A loop histidine stood out as the only aromatic residue in the binding site on UPF0235 protein GEU89_05420, from Rhodospirillales. The rest of the site combined lysine-rich helices, largely aliphatic strands and loops bearing scattered charges. The binder was a 77-residue helical miniprotein.

Target sequence: MGSDGSPFRAARDGLLVDIRLQPGASRVQVDGLAVLDDGVTVLKVRVTEPPEDGKANAALIKLLAKAWKLPKSSLTLVAGHSDRRKTLAVAGEPAELLCDLQHWLAALD

Starting binder sequence: SLYDLLTERDQRYFRIKKRWIREAAKTMSIEEIKFQRKDFIELYLSEEYPEEYNNPRYRALGSLYIQLFDEILKERQ

Predicted structure:
Amino acid sequence: MGSDGSPFRAARDGLLVDIRLQPGASRVQVDGLAVLDDGVTVLKVRVTEPPEDGKANAALIKLLAKAWKLPKSSLTLVAGHSDRRKTLAVAGEPAELLCDLQHWLAALD
Amino acid sequence: SLYDLLTERDQRYFRIKKRWIREAAKTMSIEEIKFQRKDFIELYLSEEYPEEYNNPRYRALGSLYIQLFDEILKERQ
């Protein structure tokens, strides 16, 4: 059940989230899940900001912090800064975060 | 002193994020580290987000992250 249905993974001091970001989109949207060619499940996200100068990555963090009702200071990109496929880390208690974000994900439709 | 402008919660998050940023940097190129630095400038220090820009706590966070990235880049030289 690990990566096969969930973009969320427990980690030391928090949670890791696998993301595929589309910058320069026509609208901001969390699109739900996709399974990539290597079998990894990701959360697909669109932002309108362009990829240059950190704009799209900053928009991603602001969007998810708002959606998750978490402080921006608890969110960090830890991989894929210049790549559409990214790993986001969320600081906090891993079991509580996992429970909260899985509920949020289930409510997305 | 900049650290002292943070709430206790943000100080804890900064310490955790500092650890994560340094660990991630071990497998990043210099160019990738520079991209991440730009991400943090945009997030905390951009005038396009006036609520954050005019908030001393966010400016302190931004400055601390920029100092961290500058330390990392110096270490890679």

All structures and effects described here came from computational prediction of the interface, and none was confirmed by experiment. In each round, replacements were made in the best binder so far, termed the parent, and the variant was compared with it.

## Round 1

M28→A shortened a loop residue of the starting binder, which could not be placed reliably on the target. The variant's affinity was estimated to be higher than that of the parent, and it became the new parent. A28 made no lasting contact with the target, so direct contacts did not explain the gain.

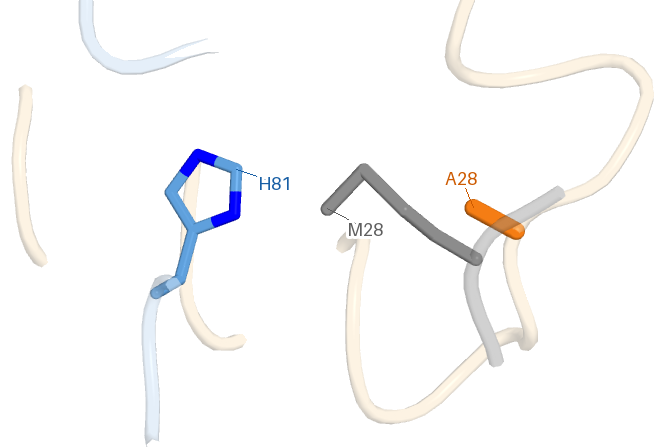
M28→A near target H81, with the old side chain in gray, the new one in orange and the target in blue. Each close-up shows one of several predicted models, with close polar atoms joined by dashes; the description keeps to bonds found in a majority of the models.

## Round 2

K17→Q/F35→M/Y44→F/L61→Q involved all three binder helices. K17 had hydrogen-bonded to target T76 and the backbone of S73 and L75, and F35 had rested against target H81 and S82. Y44 and L61 had only grazed the target around S73.

For this combination, the model expected binding to hold, and the parent was kept. Q17 still bonded to target T76 and nearby backbone, M35 retained S82 but lost H81, and binder K38 gained a salt bridge to target D53. Gains and losses may have cancelled.

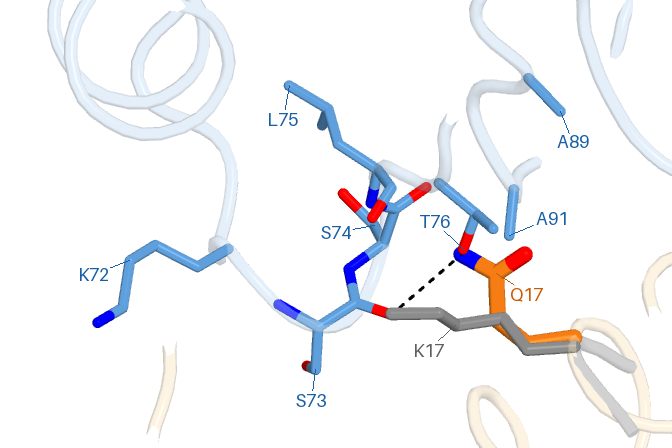
K17→Q with target K72 to T76, A89 and A91.

## Round 3

L43→Y altered a helix 2 leucine that lay against target A58, I61 and K72 and hydrogen-bonded to K72 through its backbone. Given this replacement, the model expected greatly diminished binding, and it was discarded. No reliable binding mode remained, suggesting that the space occupied by leucine could not accommodate a long, rigid phenol.

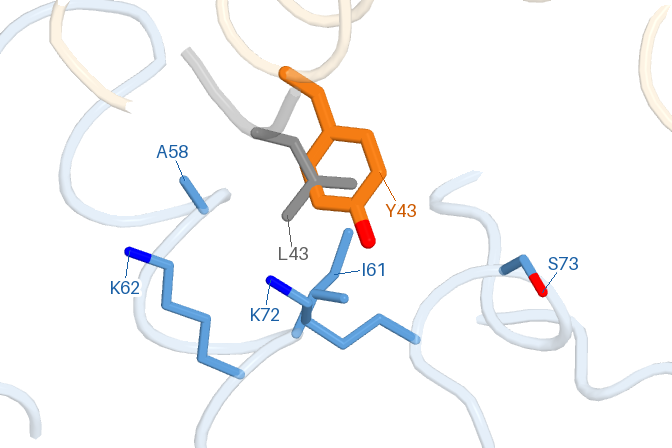
L43→Y among target A58, I61, K62, K72 and S73.

## Round 4

F40→L removed a helix 2 ring that contacted target T76. With it included, the binder was predicted to track the parent closely, and F40 was retained. L40 had no persistent target contact, and binder L43 lost its backbone bond to target K72. Binder K17, W20 and I21, however, gained packing against target S73, G14 and T76, respectively, which may have compensated.

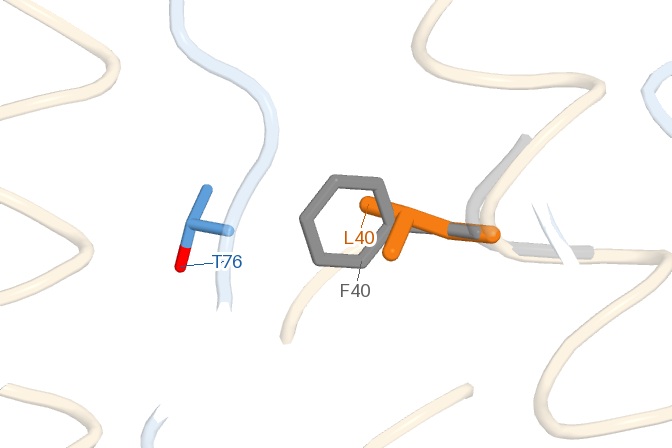
F40→L beside target T76.

## Round 5

Y13→V/W20→F/A24→F/Q36→I fell mainly on helix 1. There, Y13 had covered target P71, S73, S74 and A91, W20 had covered target D13 and A89 to A91, and A24 had brushed target V78. In helix 2, Q36 had hydrogen-bonded to target H81 and the L77 backbone.

Carrying these replacements, the variant was predicted to be a far weaker binder than the parent and was dropped. It could not be positioned with confidence. Shrinking two broadly contacting aromatics was a plausible cause, although no replacement was tested alone.

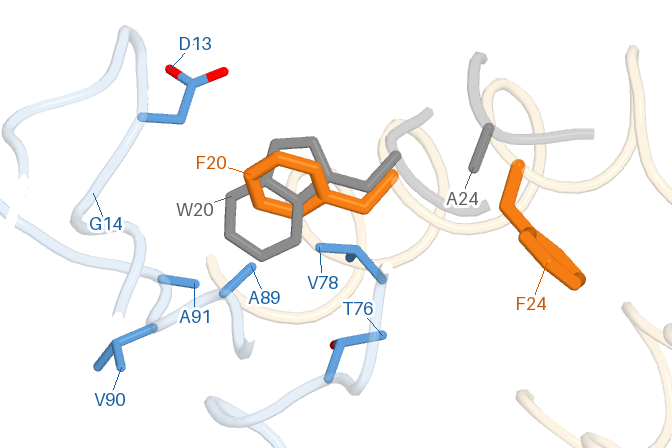
W20→F/A24→F with target D13, G14, T76, V78 and A89 to A91.

## Round 6

D10→N/I16→L/Q36→D/K38→Q spanned helices 1 and 2. D10 had hydrogen-bonded to target S73, and I16 had touched target D13 and A91. Q36 had bonded to target L77 and H81, while K38 had just reached target D53.

The variant's affinity was estimated to be far lower than that of the parent, which stayed in place. The modelled complex was too uncertain to assign contacts. Adding an acid and removing a base on the helix facing target D53 may have been unfavorable, but the individual effects were unresolved.

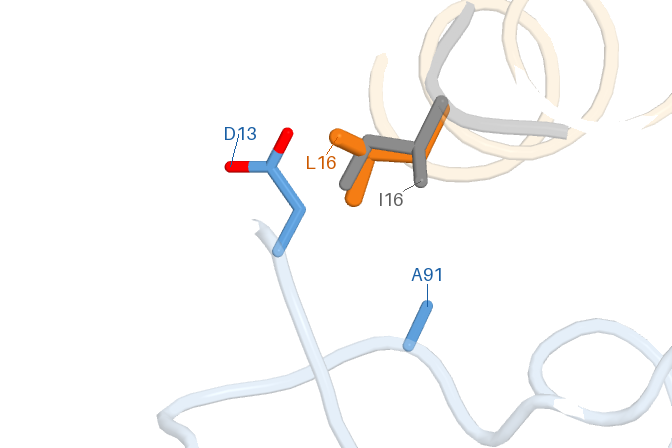
I16→L near target D13 and A91, with the variant superimposed on the parent's pose.

## Round 7

F40→Y added a hydroxyl to the helix 2 ring resting on target T76. For this replacement, the model expected binding to fall, and it was not adopted. Y40 only skimmed target L75, T76 and L77, and binder K17 lost its hydrogen bond to T76. Because leucine had been tolerated, the likely problem was the added polarity or length beside the target strand.

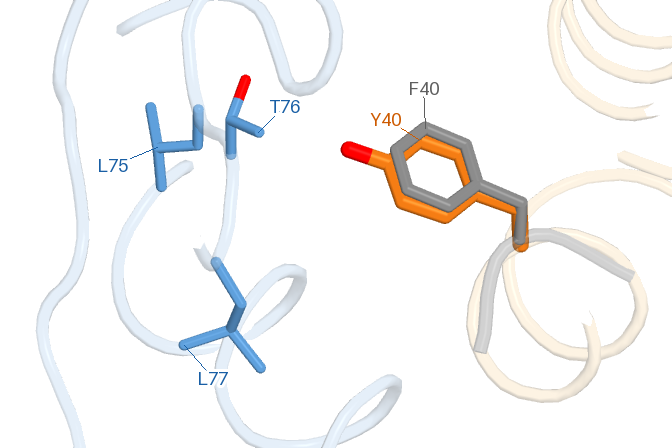
F40→Y alongside target L75, T76 and L77.

## Round 8

L43→F introduced a nonpolar ring where the helix 2 leucine met target A58, I61 and K72. Given this change, the model expected sharply diminished binding, and L43 was kept. As with tyrosine, no dependable complex emerged. The shared result implicated the size and flat shape of the ring more than the hydroxyl.

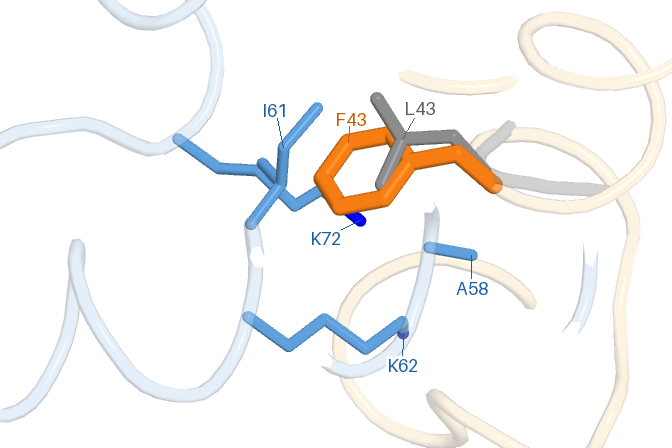
L43→F with target A58, I61, K62 and K72, with the variant overlaid on the parent's pose.

## Round 9

R9→F/Y13→F/D39→I/E42→Q changed two patches. In helix 1, R9 and Y13 had both contacted target P71, with Y13 extending to S73, S74 and A91. In helix 2, D39 had hydrogen-bonded to target N57, and E42 had formed a salt bridge with target K55.

With this set included, the binder was predicted to underperform the parent and was set aside. Its placement on the target was uncertain. Lost polar interactions may have contributed, but the decline could not be assigned to one position.

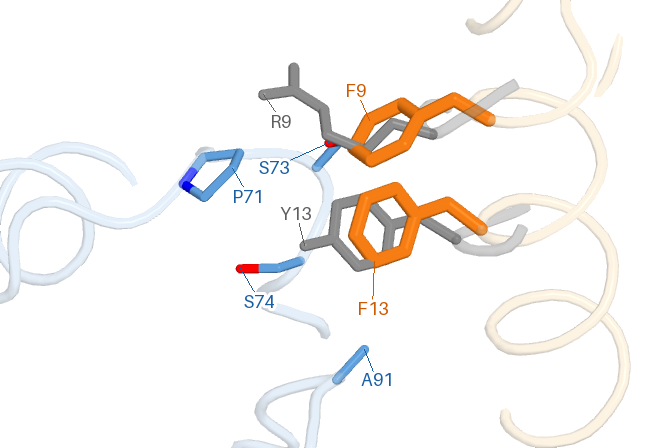
R9→F/Y13→F with target P71, S73, S74 and A91.

## Round 10

E42→L replaced the helix 2 glutamate that lay along target G54, K55 and A58 and paired with the charge of K55. Carrying it, the variant was modelled as a much weaker binder than the parent and was rejected. No trustworthy arrangement was found. A branched hydrophobic side chain may have fitted poorly at this polar edge, so the result did not establish that the salt bridge itself was needed.

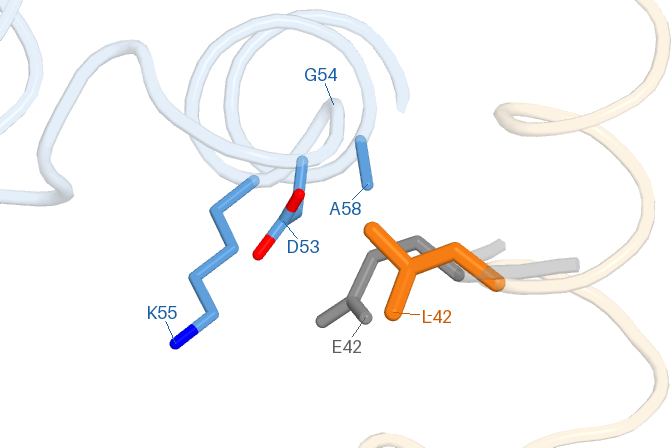
E42→L near target D53, G54, K55 and A58.

## Round 11

K17→Q was made alone, at the helix 1 lysine that bonded to target T76 and the backbone of S73 and L75. The variant's affinity was estimated to be higher than that of the parent, and it was carried forward.

Q17 kept the hydrogen bond and packing with target T76 and bonded to the S74 backbone. Binder W20 and K38 gained packing against target G14 and D53, respectively. A neutral amide may have supplied hydrogen bonds without the cost of partly burying a charge. The accompanying replacements in round 2 had apparently masked this benefit.

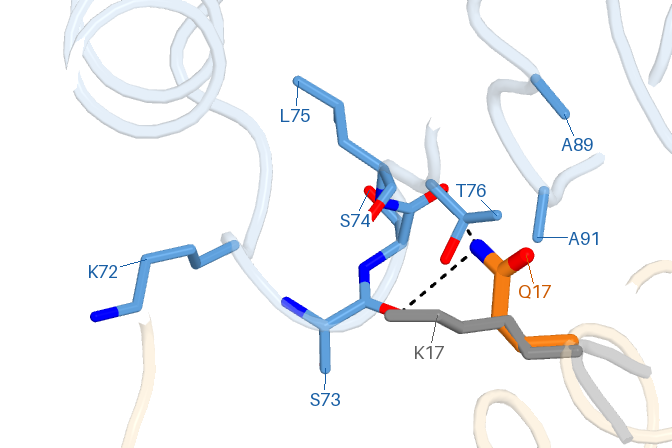
K17→Q facing target K72 to T76, A89 and A91.

## Round 12

W20→A removed the helix 1 indole that spread over target D13, G14, L16 and A89. For this replacement, the model expected binding to fall steeply, and the parent was retained. The variant had no well-defined position on the target, probably because a methyl group could not span the loop and strand that tryptophan had covered.

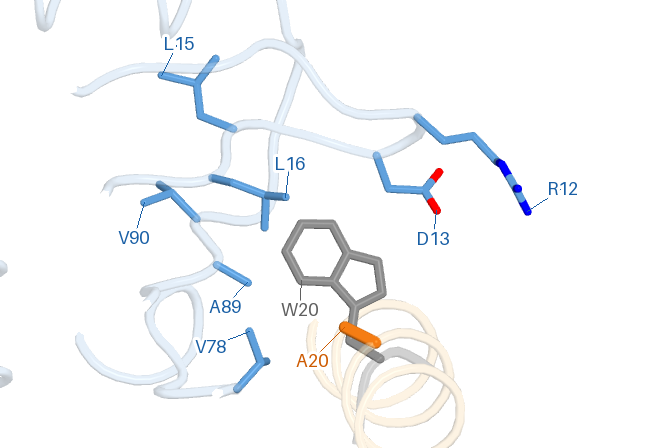
W20→A with target R12, D13, L15, L16, V78, A89 and V90.

## Round 13

D39→T/L61→I altered helices 2 and 3. D39 had hydrogen-bonded to target N57 and touched H81, whereas binder L61 had made only marginal contact with target S73. Given this pair, the model expected greatly improved binding, and the variant became the parent.

T39 preserved the bond and packing with target N57, binder I61 made no consistent target contact, and binder F35 gained contacts with target G54 and H81. Threonine may have served N57 without bringing a negative charge into the interface, although an indirect contribution from helix 3 could not be excluded.

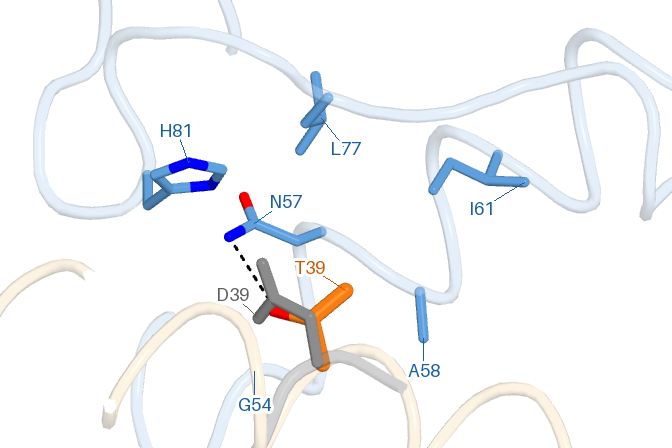
D39→T among target G54, N57, A58, I61, L77 and H81.

## Round 14

R19→I/E42→A removed two charges. In helix 1, R19 had formed a salt bridge with target D13 while lying close to the like-charged target R12. In helix 2, E42 had paired with target K55.

With both included, the binder was expected to stay level with the parent, and neither was adopted. I19 had no stable target contact, and A42 only brushed the region around target K55. Both salt bridges thus appeared dispensable here, though relief of repulsion from R12 may have offset a loss. The penalty for leucine at binder position 42, seen in an earlier parent, perhaps reflected its bulk.

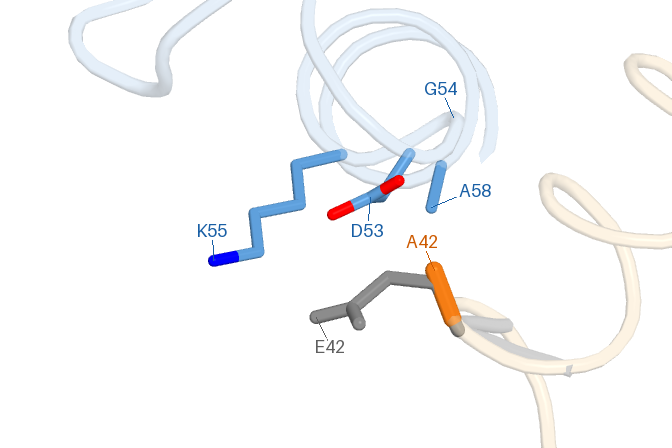
E42→A beside target D53, G54, K55 and A58.

## Round 15

F35→I/Q36→L/K38→A/E52→N changed helix 2 and the following loop. F35 had contacted target G54, H81 and S82, and Q36 had hydrogen-bonded to target H81 and the L77 backbone. K38 had formed a salt bridge with target D53, as had E52 with target K62 and K72.

Carrying this set, the variant was predicted to be a stronger binder than the parent and succeeded it. I35 and L36 both lay against target H81, I35 also met S82, and A38 touched target D53. N52 scarcely reached target K72, but binder E51 took over both lysine salt bridges. Binder T39 gained contact with target A58, while Q17 lost its hydrogen bond to target T76, and I21 and E42 lost some packing. Aliphatic contact around the histidine, with the lysines still paired, may have outweighed these losses, but no single replacement could be credited.

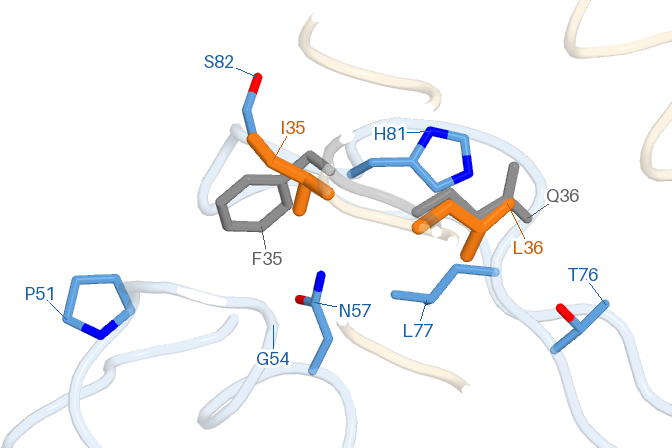
F35→I/Q36→L with target G54, N57, L77, H81, S82 and their neighbors.

## Round 16

D10→Q lengthened and neutralized the helix 1 residue that hydrogen-bonded to target S73. The variant's affinity was estimated to be close to that of the parent, which was kept. Q10 made only glancing contact with S73, suggesting that the hydrogen bond had contributed little.

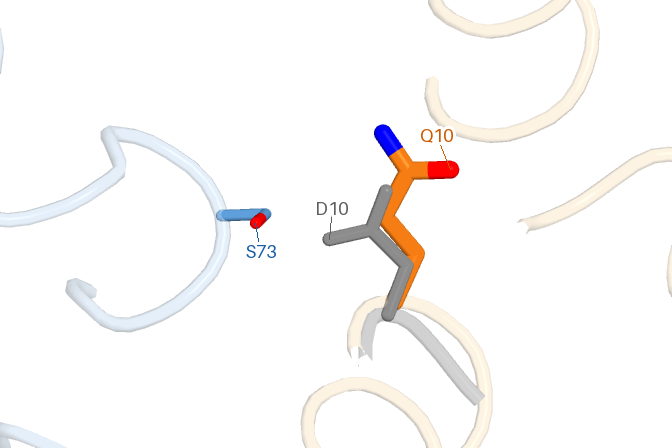
D10→Q beside target S73.

## Round 17

A28→S added a hydroxyl at a loop position with no sustained target contact. For this replacement, the model expected binding to hold, and alanine was retained. S28 likewise stayed clear of the target, consistent with either small residue suiting the loop.

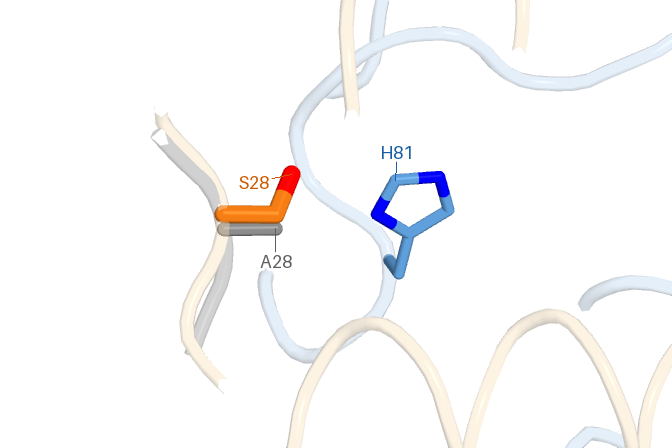
A28→S with target H81.

## Round 18

T7→S removed a methyl group from a loop residue that had no regular contact with the target. Given this change, the model expected essentially unaltered binding, and the parent stood. S7 gained no contacts, so the position probably lay outside the interface.

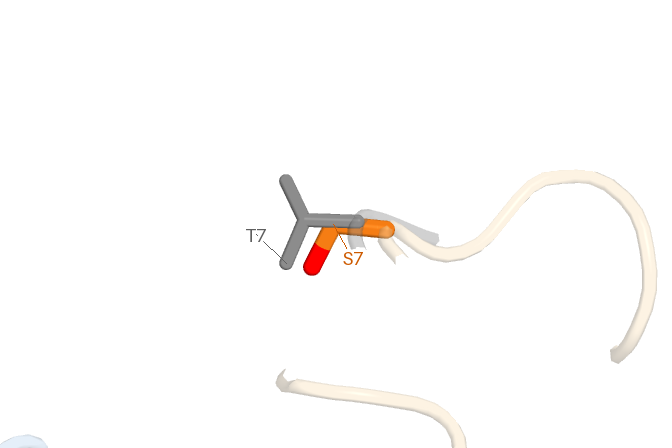
T7→S, with no target residue near enough to be drawn.

## Round 19

D10→Q/W20→A combined two helix 1 replacements. D10 had bonded to target S73, and W20 had by then covered target D13, G14, V78 and A89 to A91. With the pair included, the binder was predicted to underperform the parent and was not carried forward.

Q10 and A20 only grazed target S73 and V78, respectively. Binder L36 shifted from target H81 to L77, and L43 lost target K72, while Q17 and Y49 gained contacts with target A89 and A58, respectively. Since D10→Q alone had been neutral, the missing indole was the likely cause.

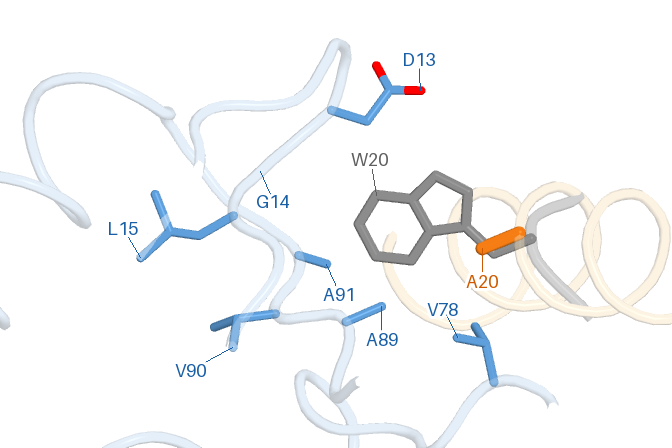
W20→A with target D13, G14, L15, V78 and A89 to A91.

## The resulting design and its interface

The best design was the round 15 variant, which carried K17→Q/M28→A/F35→I/Q36→L/K38→A/D39→T/E52→N/L61→I. It was predicted to bind far better than the starting binder, and its interface was modelled with confidence.

Final binder sequence: SLYDLLTERDQRYFRIQKRWIREAAKTASIEEIKILRATFIELYLSEEYPENYNNPRYRAIGSLYIQLFDEILKERQ

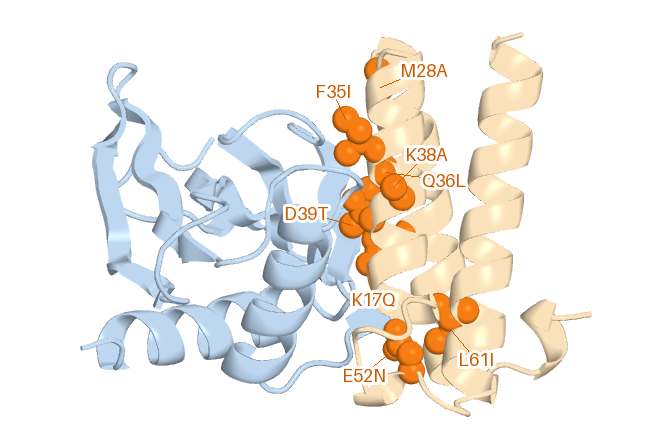
The final complex, with the target in pale blue, the binder in pale orange and side chains that differ from the start as orange spheres.

On binder helix 1, the predictions favored tryptophan at position 20, spanning the target's D13 loop and the strand from A89 to A91, and a neutral amide at 17, beside target S74 and T76. Binder Y13 covered the patch around target P71 but was never varied alone.

On helix 2, they favored leucine at 43, against target A58, I61 and K72, and a nonpolar residue at 40. Evidence from combined replacements also supported threonine at 39 for target N57, aliphatic residues at 35 and 36 for target H81, and a loop acid within reach of target K62 and K72. A small residue was preferred at binder position 28, while positions 7 and 10 tolerated the polar replacements tried.

The predictions argued against aromatic rings at binder position 43, tyrosine at 40, leucine at 42 and truncation of W20. Overall, they favored well-fitted packing and neutral hydrogen-bonding groups, and placed less weight on individual salt bridges.